# Nanobody edits against a MerR family transcriptional regulator

The target was a MerR family transcriptional regulator from Pseudomonadota, possibly a single domain of the protein. Its site was mostly helical, with hydrophobic side chains lying among charged and polar ones. All structures and binding outcomes here were predicted by computer, and none was tested experimentally.

Target sequence: MTTHIAEGVWLNTSDICSFDHLVEVSGLTRDDLSDLIEAGIIEPSNQDPGNYFFYTHCIVIARTARRLRDDFELDSHGLALTLKLLDRIDRLETELADAQARLGMSRHAGR

Starting nanobody: QVQLVESGGGLVQPGRSLRLSCAASGYGFDILNMAWYRQAPGKQRELVASIGWNGRTNYADSVKGRFTISRDNGKNTVYLQMNSLKPEDTAVYYCNVRSTNYWGQGTQVTVSS

The predicted pose of the binder on its target:
Amino acid sequence: MTTHIAEGVWLNTSDICSFDHLVEVSGLTRDDLSDLIEAGIIEPSNQDPGNYFFYTHCIVIARTARRLRDDFELDSHGLALTLKLLDRIDRLETELADAQARLGMSRHAGR
Amino acid sequence: QVQLVESGGGLVQPGRSLRLSCAASGYGFDILNMAWYRQAPGKQRELVASIGWNGRTNYADSVKGRFTISRDNGKNTVYLQMNSLKPEDTAVYYCNVRSTNYWGQGTQVTVSS
């Protein structure tokens, strides 16, 4: 039984890509991607800023970011805000699921 | 507005596999957090697995290691690969957009000898 939200545990195994590859496959600019990294929306797998690598799930995030930017004509601040809100919703839903599971276990134990 | 259609349910023997699909219609599938729920007769609907817009997954303890949720944003589809099925997995499985009242009609999975 775990009492914490999964700490970013992804079902990825070993697939990574470079910053240049992420730019190419996402369609975002280098500045867009740098802004998303700085905002904490896309997290590199390593700590070498001159040579960042990313887990391949970052491609999904980056492509969604591009679509939102393009479809809604967002500037970089609007894009970052939108993605932060999407991330927060996901975290809250996870926290809610964990809390509901603890209530079910608590009710089971105290019946 | 989002419409969800599940498919892939059926009658299978214990130990076998099924893959459920949930086809979504509507704009913005790639920002939706999606989930599979199930409901056995006489029981409350329970969360089986979820997958976020960002690809993050979560699983009920009872299915960890046996079930895998995935999504294909190009096809507006969420999948549930169900391996090593057990009789207690018997239920109607529902696709859902998390935190909304958008549900599919459900697909029956029956695991029996």

Residues are numbered sequentially along each chain, without an antibody numbering scheme. A script made each round's edits on the best design so far, called the parent sequence, and the result was compared with that parent.

## Round 1: Asp30Gly

Binder Asp30, in CDR1, lay against target Thr64 and Arg67, with a hydrogen bond to the first and a salt bridge to the second. With glycine there, the design was expected to be a weaker binder. No reliable pose emerged. Glycine has no side chain to make either bond, which probably explained the loss.

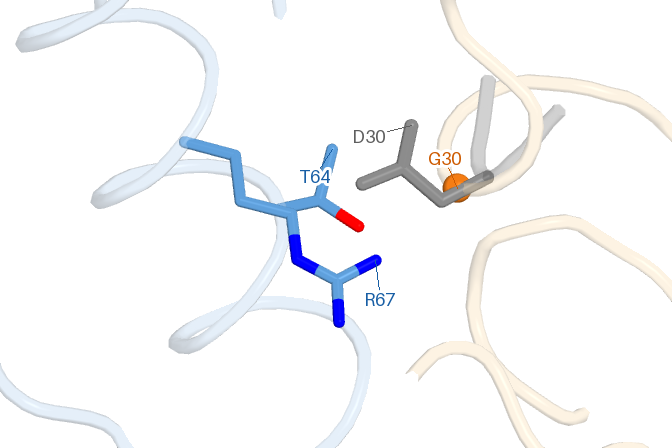
Asp30Gly beside target Thr64 and Arg67, with the old side chain gray, the new residue orange and target residues blue. These views use one predicted model apiece and draw its polar contacts as dashes; the text counts only contacts that most of the models share.

## Round 2: Asn33Tyr

In CDR1, binder Asn33 rested on target Asp90 and hydrogen-bonded to Glu93. The tyrosine variant was expected to be a much weaker binder, and could not be placed with confidence. A large aromatic ring may have been too bulky so close to the target helix.

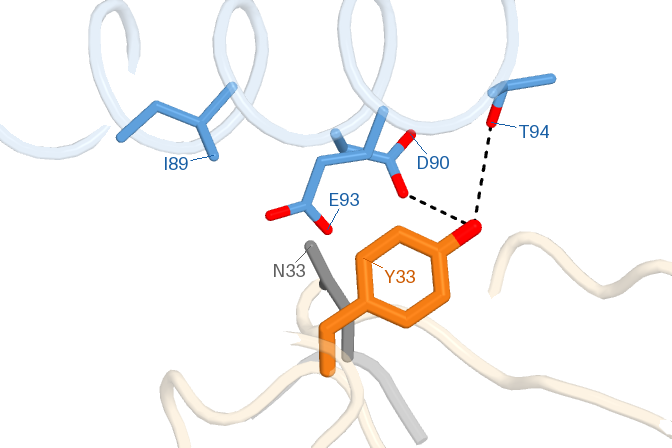
Asn33Tyr with target Ile89, Asp90, Glu93 and Thr94.

## Round 3: Asn33Glu

The same binder asparagine, touching target Asp90 and Glu93, became glutamate. A much weaker binder was again expected, with no dependable model of the complex. The edit lengthened the side chain and brought a negative charge toward two acids, so repulsion was a likely cause.

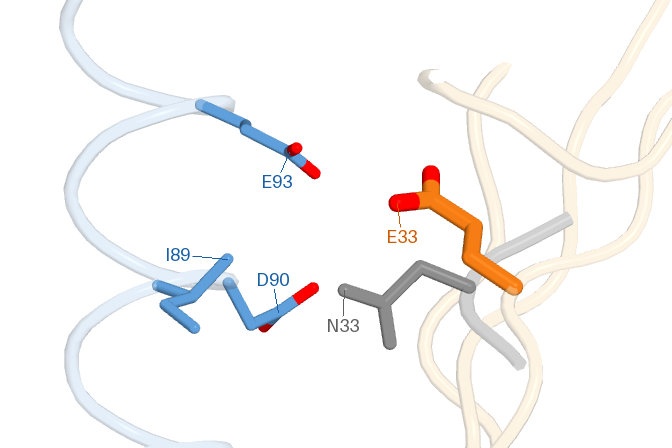
Asn33Glu with target Ile89, Asp90 and Glu93.

## Round 4: Thr100Val

Binder Thr100, in CDR3, had no consistent contact with the target. Swapping its hydroxyl for a methyl group gave what was expected to be a weaker binder. The pose moved, but valine made no lasting contact either, leaving the result unexplained.

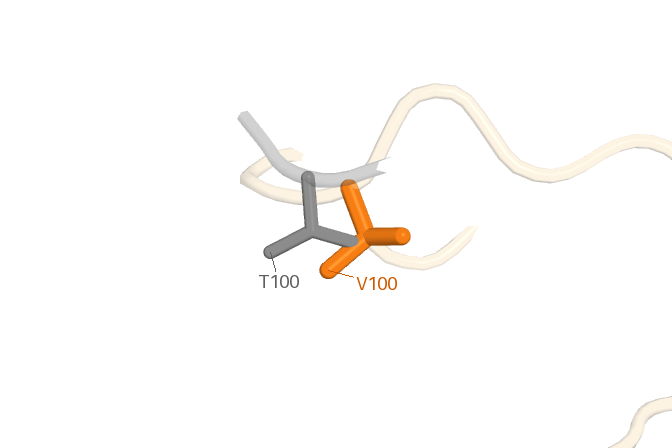
Thr100Val, with no target residue near enough to draw.

## Round 5: Arg98Glu

Binder Arg98, in CDR3, lay against target Glu93. Reversing its charge was expected to make a far weaker binder. The model settled on no trustworthy pose, plausibly because an acid now faced an acid where a positive side chain had been.

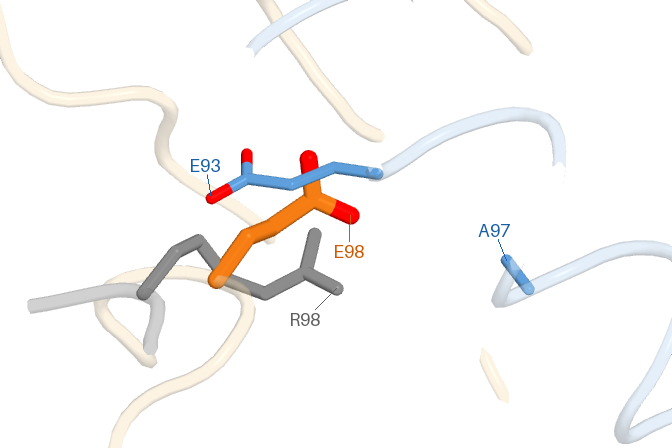
Arg98Glu with target Glu93 and Ala97.

## Round 6: Arg56Tyr

In CDR2, binder Arg56 sat close to the like charge of target Arg91. Tyrosine in its place was expected to yield a much weaker binder, and the pose was uncertain. Removing a possible repulsion had not helped, perhaps because the arginine's charge suited the nearby target acids, such as Asp90.

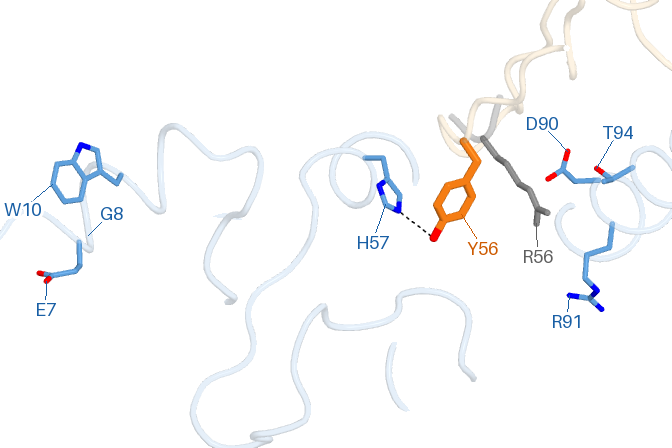
Arg56Tyr with target residues including Trp10, His57, Asp90, Arg91 and Thr94.

## Round 7: Ile31Pro

Binder Ile31, in CDR1, nestled against target Leu68 and Leu86. The proline design was expected to be a far weaker binder and had no convincing placement. Proline is shorter and restricts the backbone, so it may have both spoiled the hydrophobic fit and bent the loop.

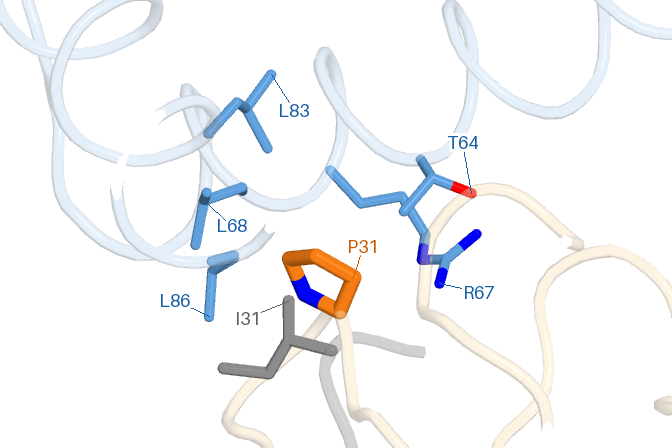
Ile31Pro with target Thr64, Arg67, Leu68, Leu83 and Leu86.

## Round 8: Leu32Lys

Binder Leu32, in CDR1, made no regular contact with the target. With lysine, the design was expected to be a stronger binder, and it became the parent sequence. Lysine also stayed clear of the target, although the pose shifted. Its own contacts could not explain the gain, which may have come indirectly through loop shape or overall charge.

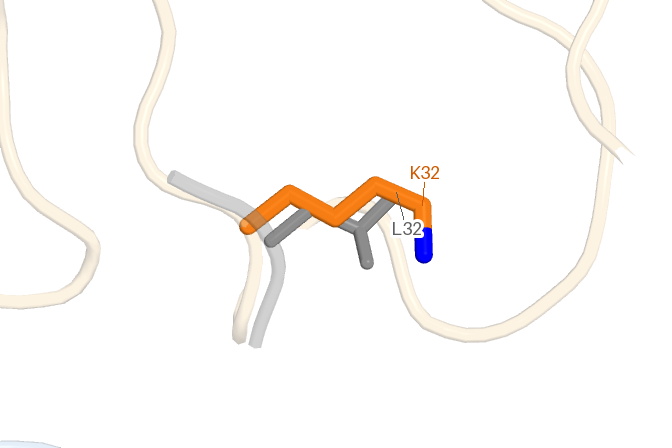
Leu32Lys, with no target residue within drawing range.

## Round 9: Arg56Val

In the new parent sequence, binder Arg56 formed a salt bridge with target Asp90. Valine there was expected to produce a much weaker binder. The pose changed, and the short side chain held no contact with the target. Like tyrosine, valine lacked the positive charge that this position seemed to need.

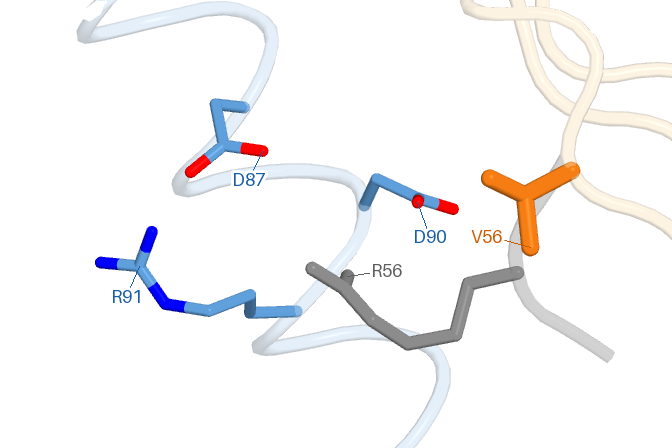
Arg56Val with target Asp87, Asp90 and Arg91.

## Round 10: Asp30Glu and Arg98Leu

Binder Asp30 bonded to target Thr64 and Arg67, while binder Arg98 now only grazed target Glu93 and Ala97. Together, the edits were expected to give a far weaker binder.

In an altered pose, Glu30 kept the salt bridge to target Arg67 but lost Thr64, and Leu98 lay against target Glu93. Binder Tyr27 also lost its hydrogen bond to target Arg67 and its packing on Phe72. The longer acid may have displaced CDR1, but the lost charge at 98 could also have been responsible.

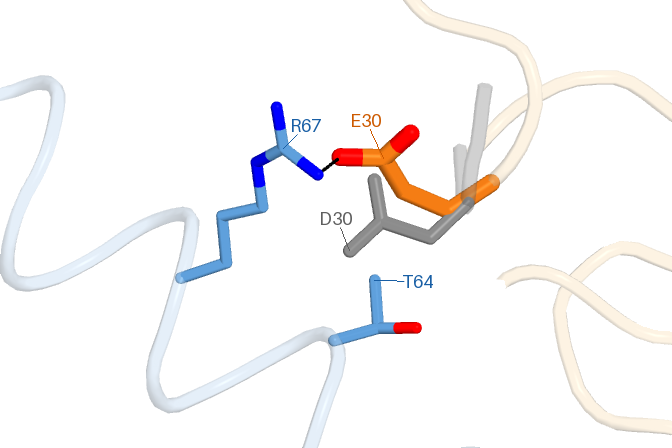
Asp30Glu with target Thr64 and Arg67.

## Round 11: Trp53Leu

Binder Trp53, in CDR2, packed against target Ile61, Thr64, Leu83, Leu86 and Asp87, and hydrogen-bonded to the backbone of Leu86. The leucine variant was expected to be a much weaker binder. It had no reliable pose. Although hydrophobic, leucine probably covered too little of this patch, and its side chain could not donate the hydrogen bond.

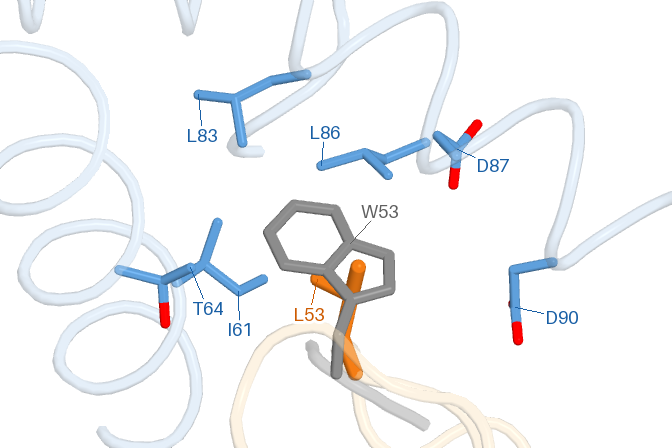
Trp53Leu with target Ile61, Thr64, Leu83, Leu86, Asp87 and Asp90.

## Round 12: Ser99Thr

In CDR3, binder Ser99 touched and hydrogen-bonded to target Glu93. A weaker binder was expected from the change to threonine. The pose moved, and Thr99 still touched that glutamate but no longer bonded to it. The added methyl group may have turned the hydroxyl away.

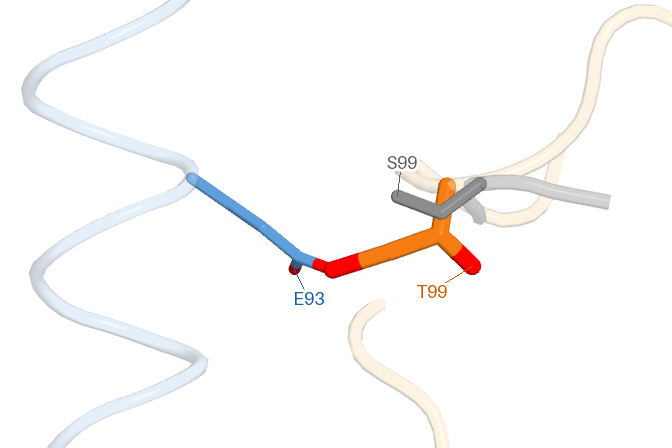
Ser99Thr with target Glu93.

## Round 13: Gly52Ala and Arg56Ser

Both edits fell in CDR2, where binder Gly52 brushed target Asp90 and Arg56 formed a salt bridge with it. This design was expected to be a far weaker binder, and its placement was uncertain. Loss of the arginine fitted the earlier results at 56, though crowding by the alanine could not be excluded.

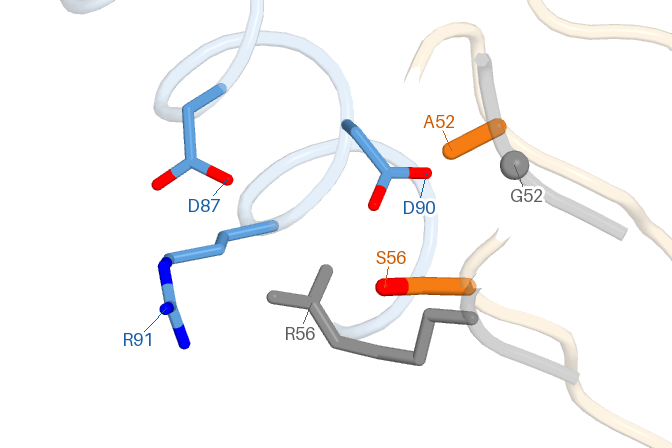
Gly52Ala and Arg56Ser with target Asp87, Asp90 and Arg91.

## Round 14: Asn33Gly and Met34Leu

In CDR1, binder Asn33 contacted target Asp90 and Glu93, whereas Met34 had no stable contact. The pair was expected to make a stronger binder, and both edits entered the parent sequence.

Neither new residue kept in touch with the target. Instead the pose shifted, and binder Arg98 gained salt bridges to target Asp90 and Glu93 and a hydrogen bond to Thr94. Glycine may have cleared room for the arginine, which would fit the poor results with larger residues at 33. Neither edit was tried alone, however, so the credit could not be divided.

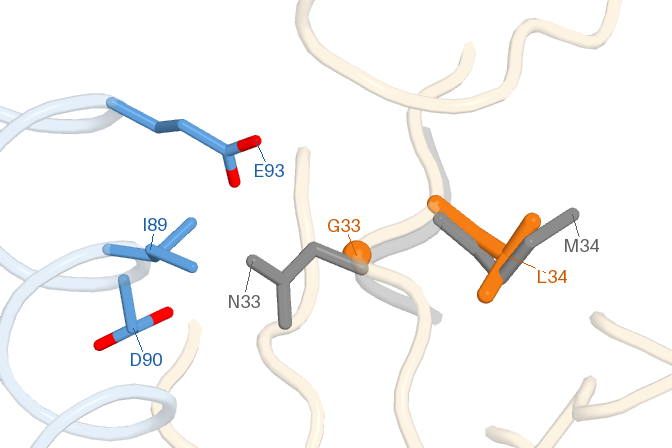
Asn33Gly and Met34Leu with target Ile89, Asp90 and Glu93.

## Round 15: Trp53Ser and Asn58Asp

Binder Trp53 still covered the patch around target Ile61, Leu83 and Leu86, while Asn58, also in CDR2, only skimmed target Thr94. A much weaker binder was expected, and no credible pose was found. Given round 11, losing the large ring was the likely cause, with the aspartate's contribution unknown.

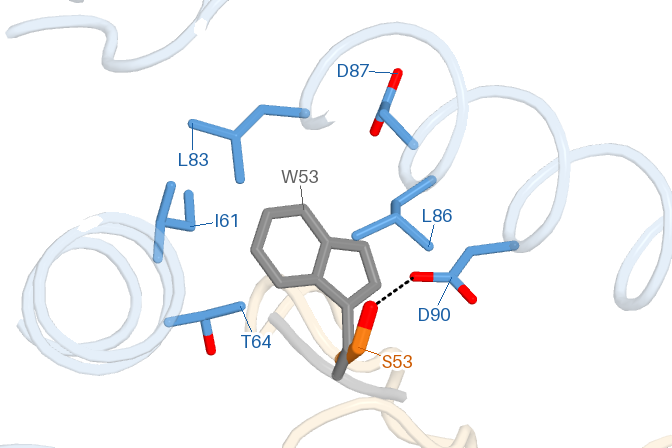
Trp53Ser with target Ile61, Thr64, Leu83, Leu86, Asp87 and Asp90.

## Round 16: Gly28Tyr and Ser99Asn

Binder Gly28, in CDR1, lightly touched target Arg67, and binder Ser99 hydrogen-bonded to target Glu93. With both replaced, the nanobody was expected to be a far weaker binder.

Asn99 preserved serine's contacts. In a shifted pose, Tyr28 packed against target Leu68 and Phe72 and hydrogen-bonded to Asp71, and the backbone of binder Asn73 bonded to target Arg67. However, binder Tyr27 lost its hold on target Arg67, Asp71 and Phe72. The new tyrosine seemed to have displaced its neighbour, although the two edits were not separated.

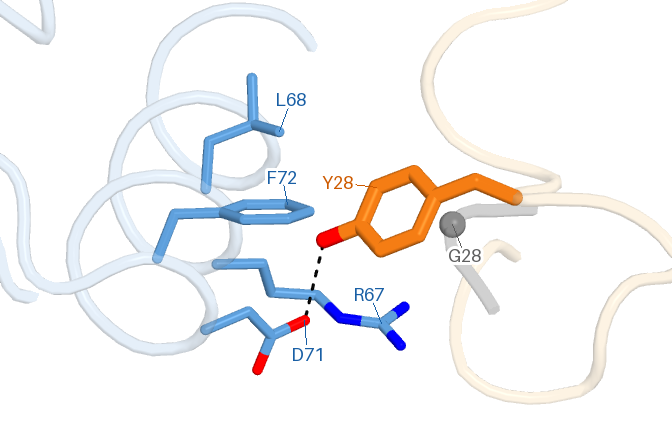
Gly28Tyr with target Arg67, Leu68, Asp71 and Phe72.

## Round 17: Gly55Ser

Binder Gly55, in CDR2, had no persistent contact with the target. The serine variant was expected to be a stronger binder and took over as the parent sequence. Ser55 just reached target Val60, the pose moved, and binder Arg98 lost its salt bridge to target Glu93. These contacts did little to explain the gain, though serine may have steadied the loop.

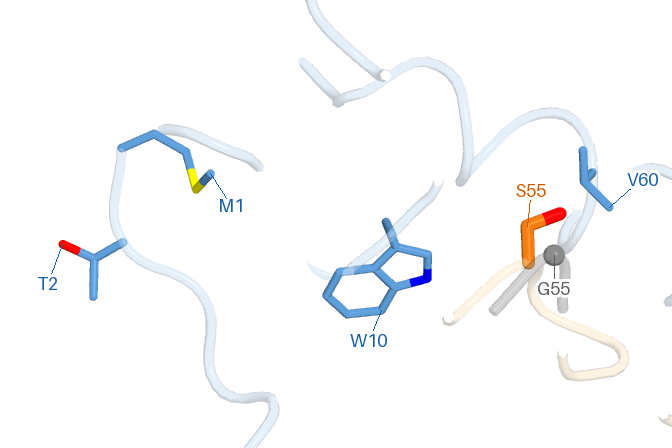
Gly55Ser with target Met1, Thr2, Trp10 and Val60.

## Round 18: Ser55Gly and Thr100Leu

Binder Ser55 grazed target Val60, and binder Thr100 had no lasting contact. Restoring glycine while adding leucine was expected to give a weaker binder.

Neither new residue engaged the target. Binder Trp53 gained hydrogen bonds to target Asp87 and Asp90, and the binder's Ser99 backbone gained one to target Glu93. However, Trp53 lost its bond to the target's Leu86 backbone, and binder Arg56 and Arg98 lost their salt bridges to target Asp90. Those losses probably outweighed the gains. Either edit could have contributed, as rounds 4 and 17 suggested.

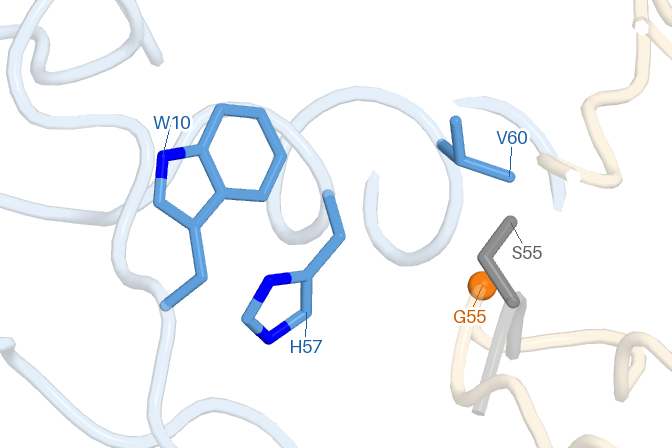
Ser55Gly with target Trp10, His57 and Val60.

## Round 19: Arg98Leu

Binder Arg98 formed a salt bridge with target Asp90, lay against Glu93, and hydrogen-bonded to Thr94 and the Glu93 backbone. Leucine was expected to make a much weaker binder. It made only glancing contact with target Glu93 and Arg107, while binder Trp53 gained packing on target Asp90. Like glutamate earlier, leucine probably fell short because this acidic stretch favored a positive charge.

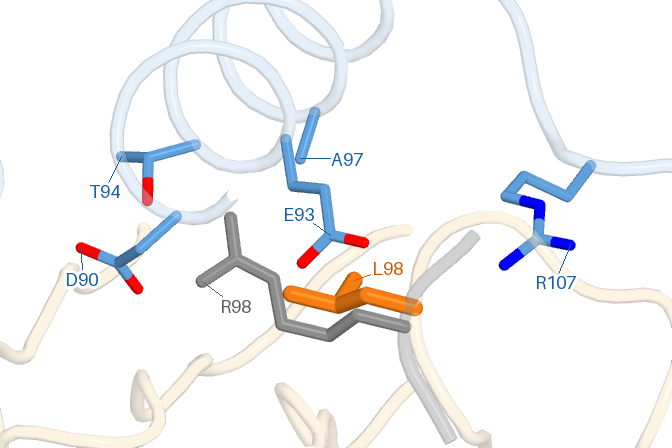
Arg98Leu with target Asp90, Glu93, Thr94, Ala97 and Arg107.

## The best design

The round 17 design was the best overall, carrying Leu32Lys, Asn33Gly, Met34Leu and Gly55Ser. It was expected to be a much stronger binder than the starting nanobody, and its interface was modelled with confidence.

Final nanobody: QVQLVESGGGLVQPGRSLRLSCAASGYGFDIKGLAWYRQAPGKQRELVASIGWNSRTNYADSVKGRFTISRDNGKNTVYLQMNSLKPEDTAVYYCNVRSTNYWGQGTQVTVSS

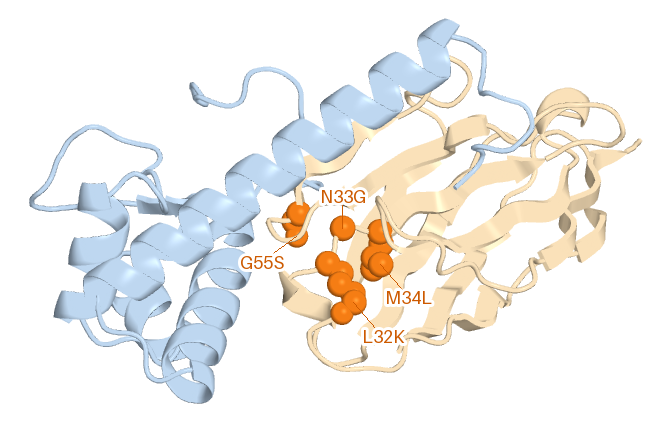
The whole final complex, with the target pale blue, the binder pale orange and side chains that differ from the start as orange spheres.

## What the predictions favored

The predictions favored a large aromatic at binder position 53, where tryptophan covered target Ile61, Leu83 and Leu86 and bonded to the target backbone. Beside it, hydrophobic Ile31 met target Leu68 and Leu86. At one edge, the binder's short acid Asp30 suited target Thr64 and Arg67, while binder Tyr27, never itself edited, held target Arg67, Asp71 and Phe72.

The acidic stretch at target Asp90 and Glu93 was best matched by binder arginines at 56 and 98 and a small hydrogen-bonding serine at 99. The edits that were kept made little or no direct contact, and probably helped by positioning these side chains.

The predictions argued against shrinking binder Trp53, removing either arginine's charge, losing the acid at 30, or placing proline at 31 or a bulky or acidic residue at 33. With less certainty, they also disfavored a large side chain at 28 and a hydrophobic one at 100.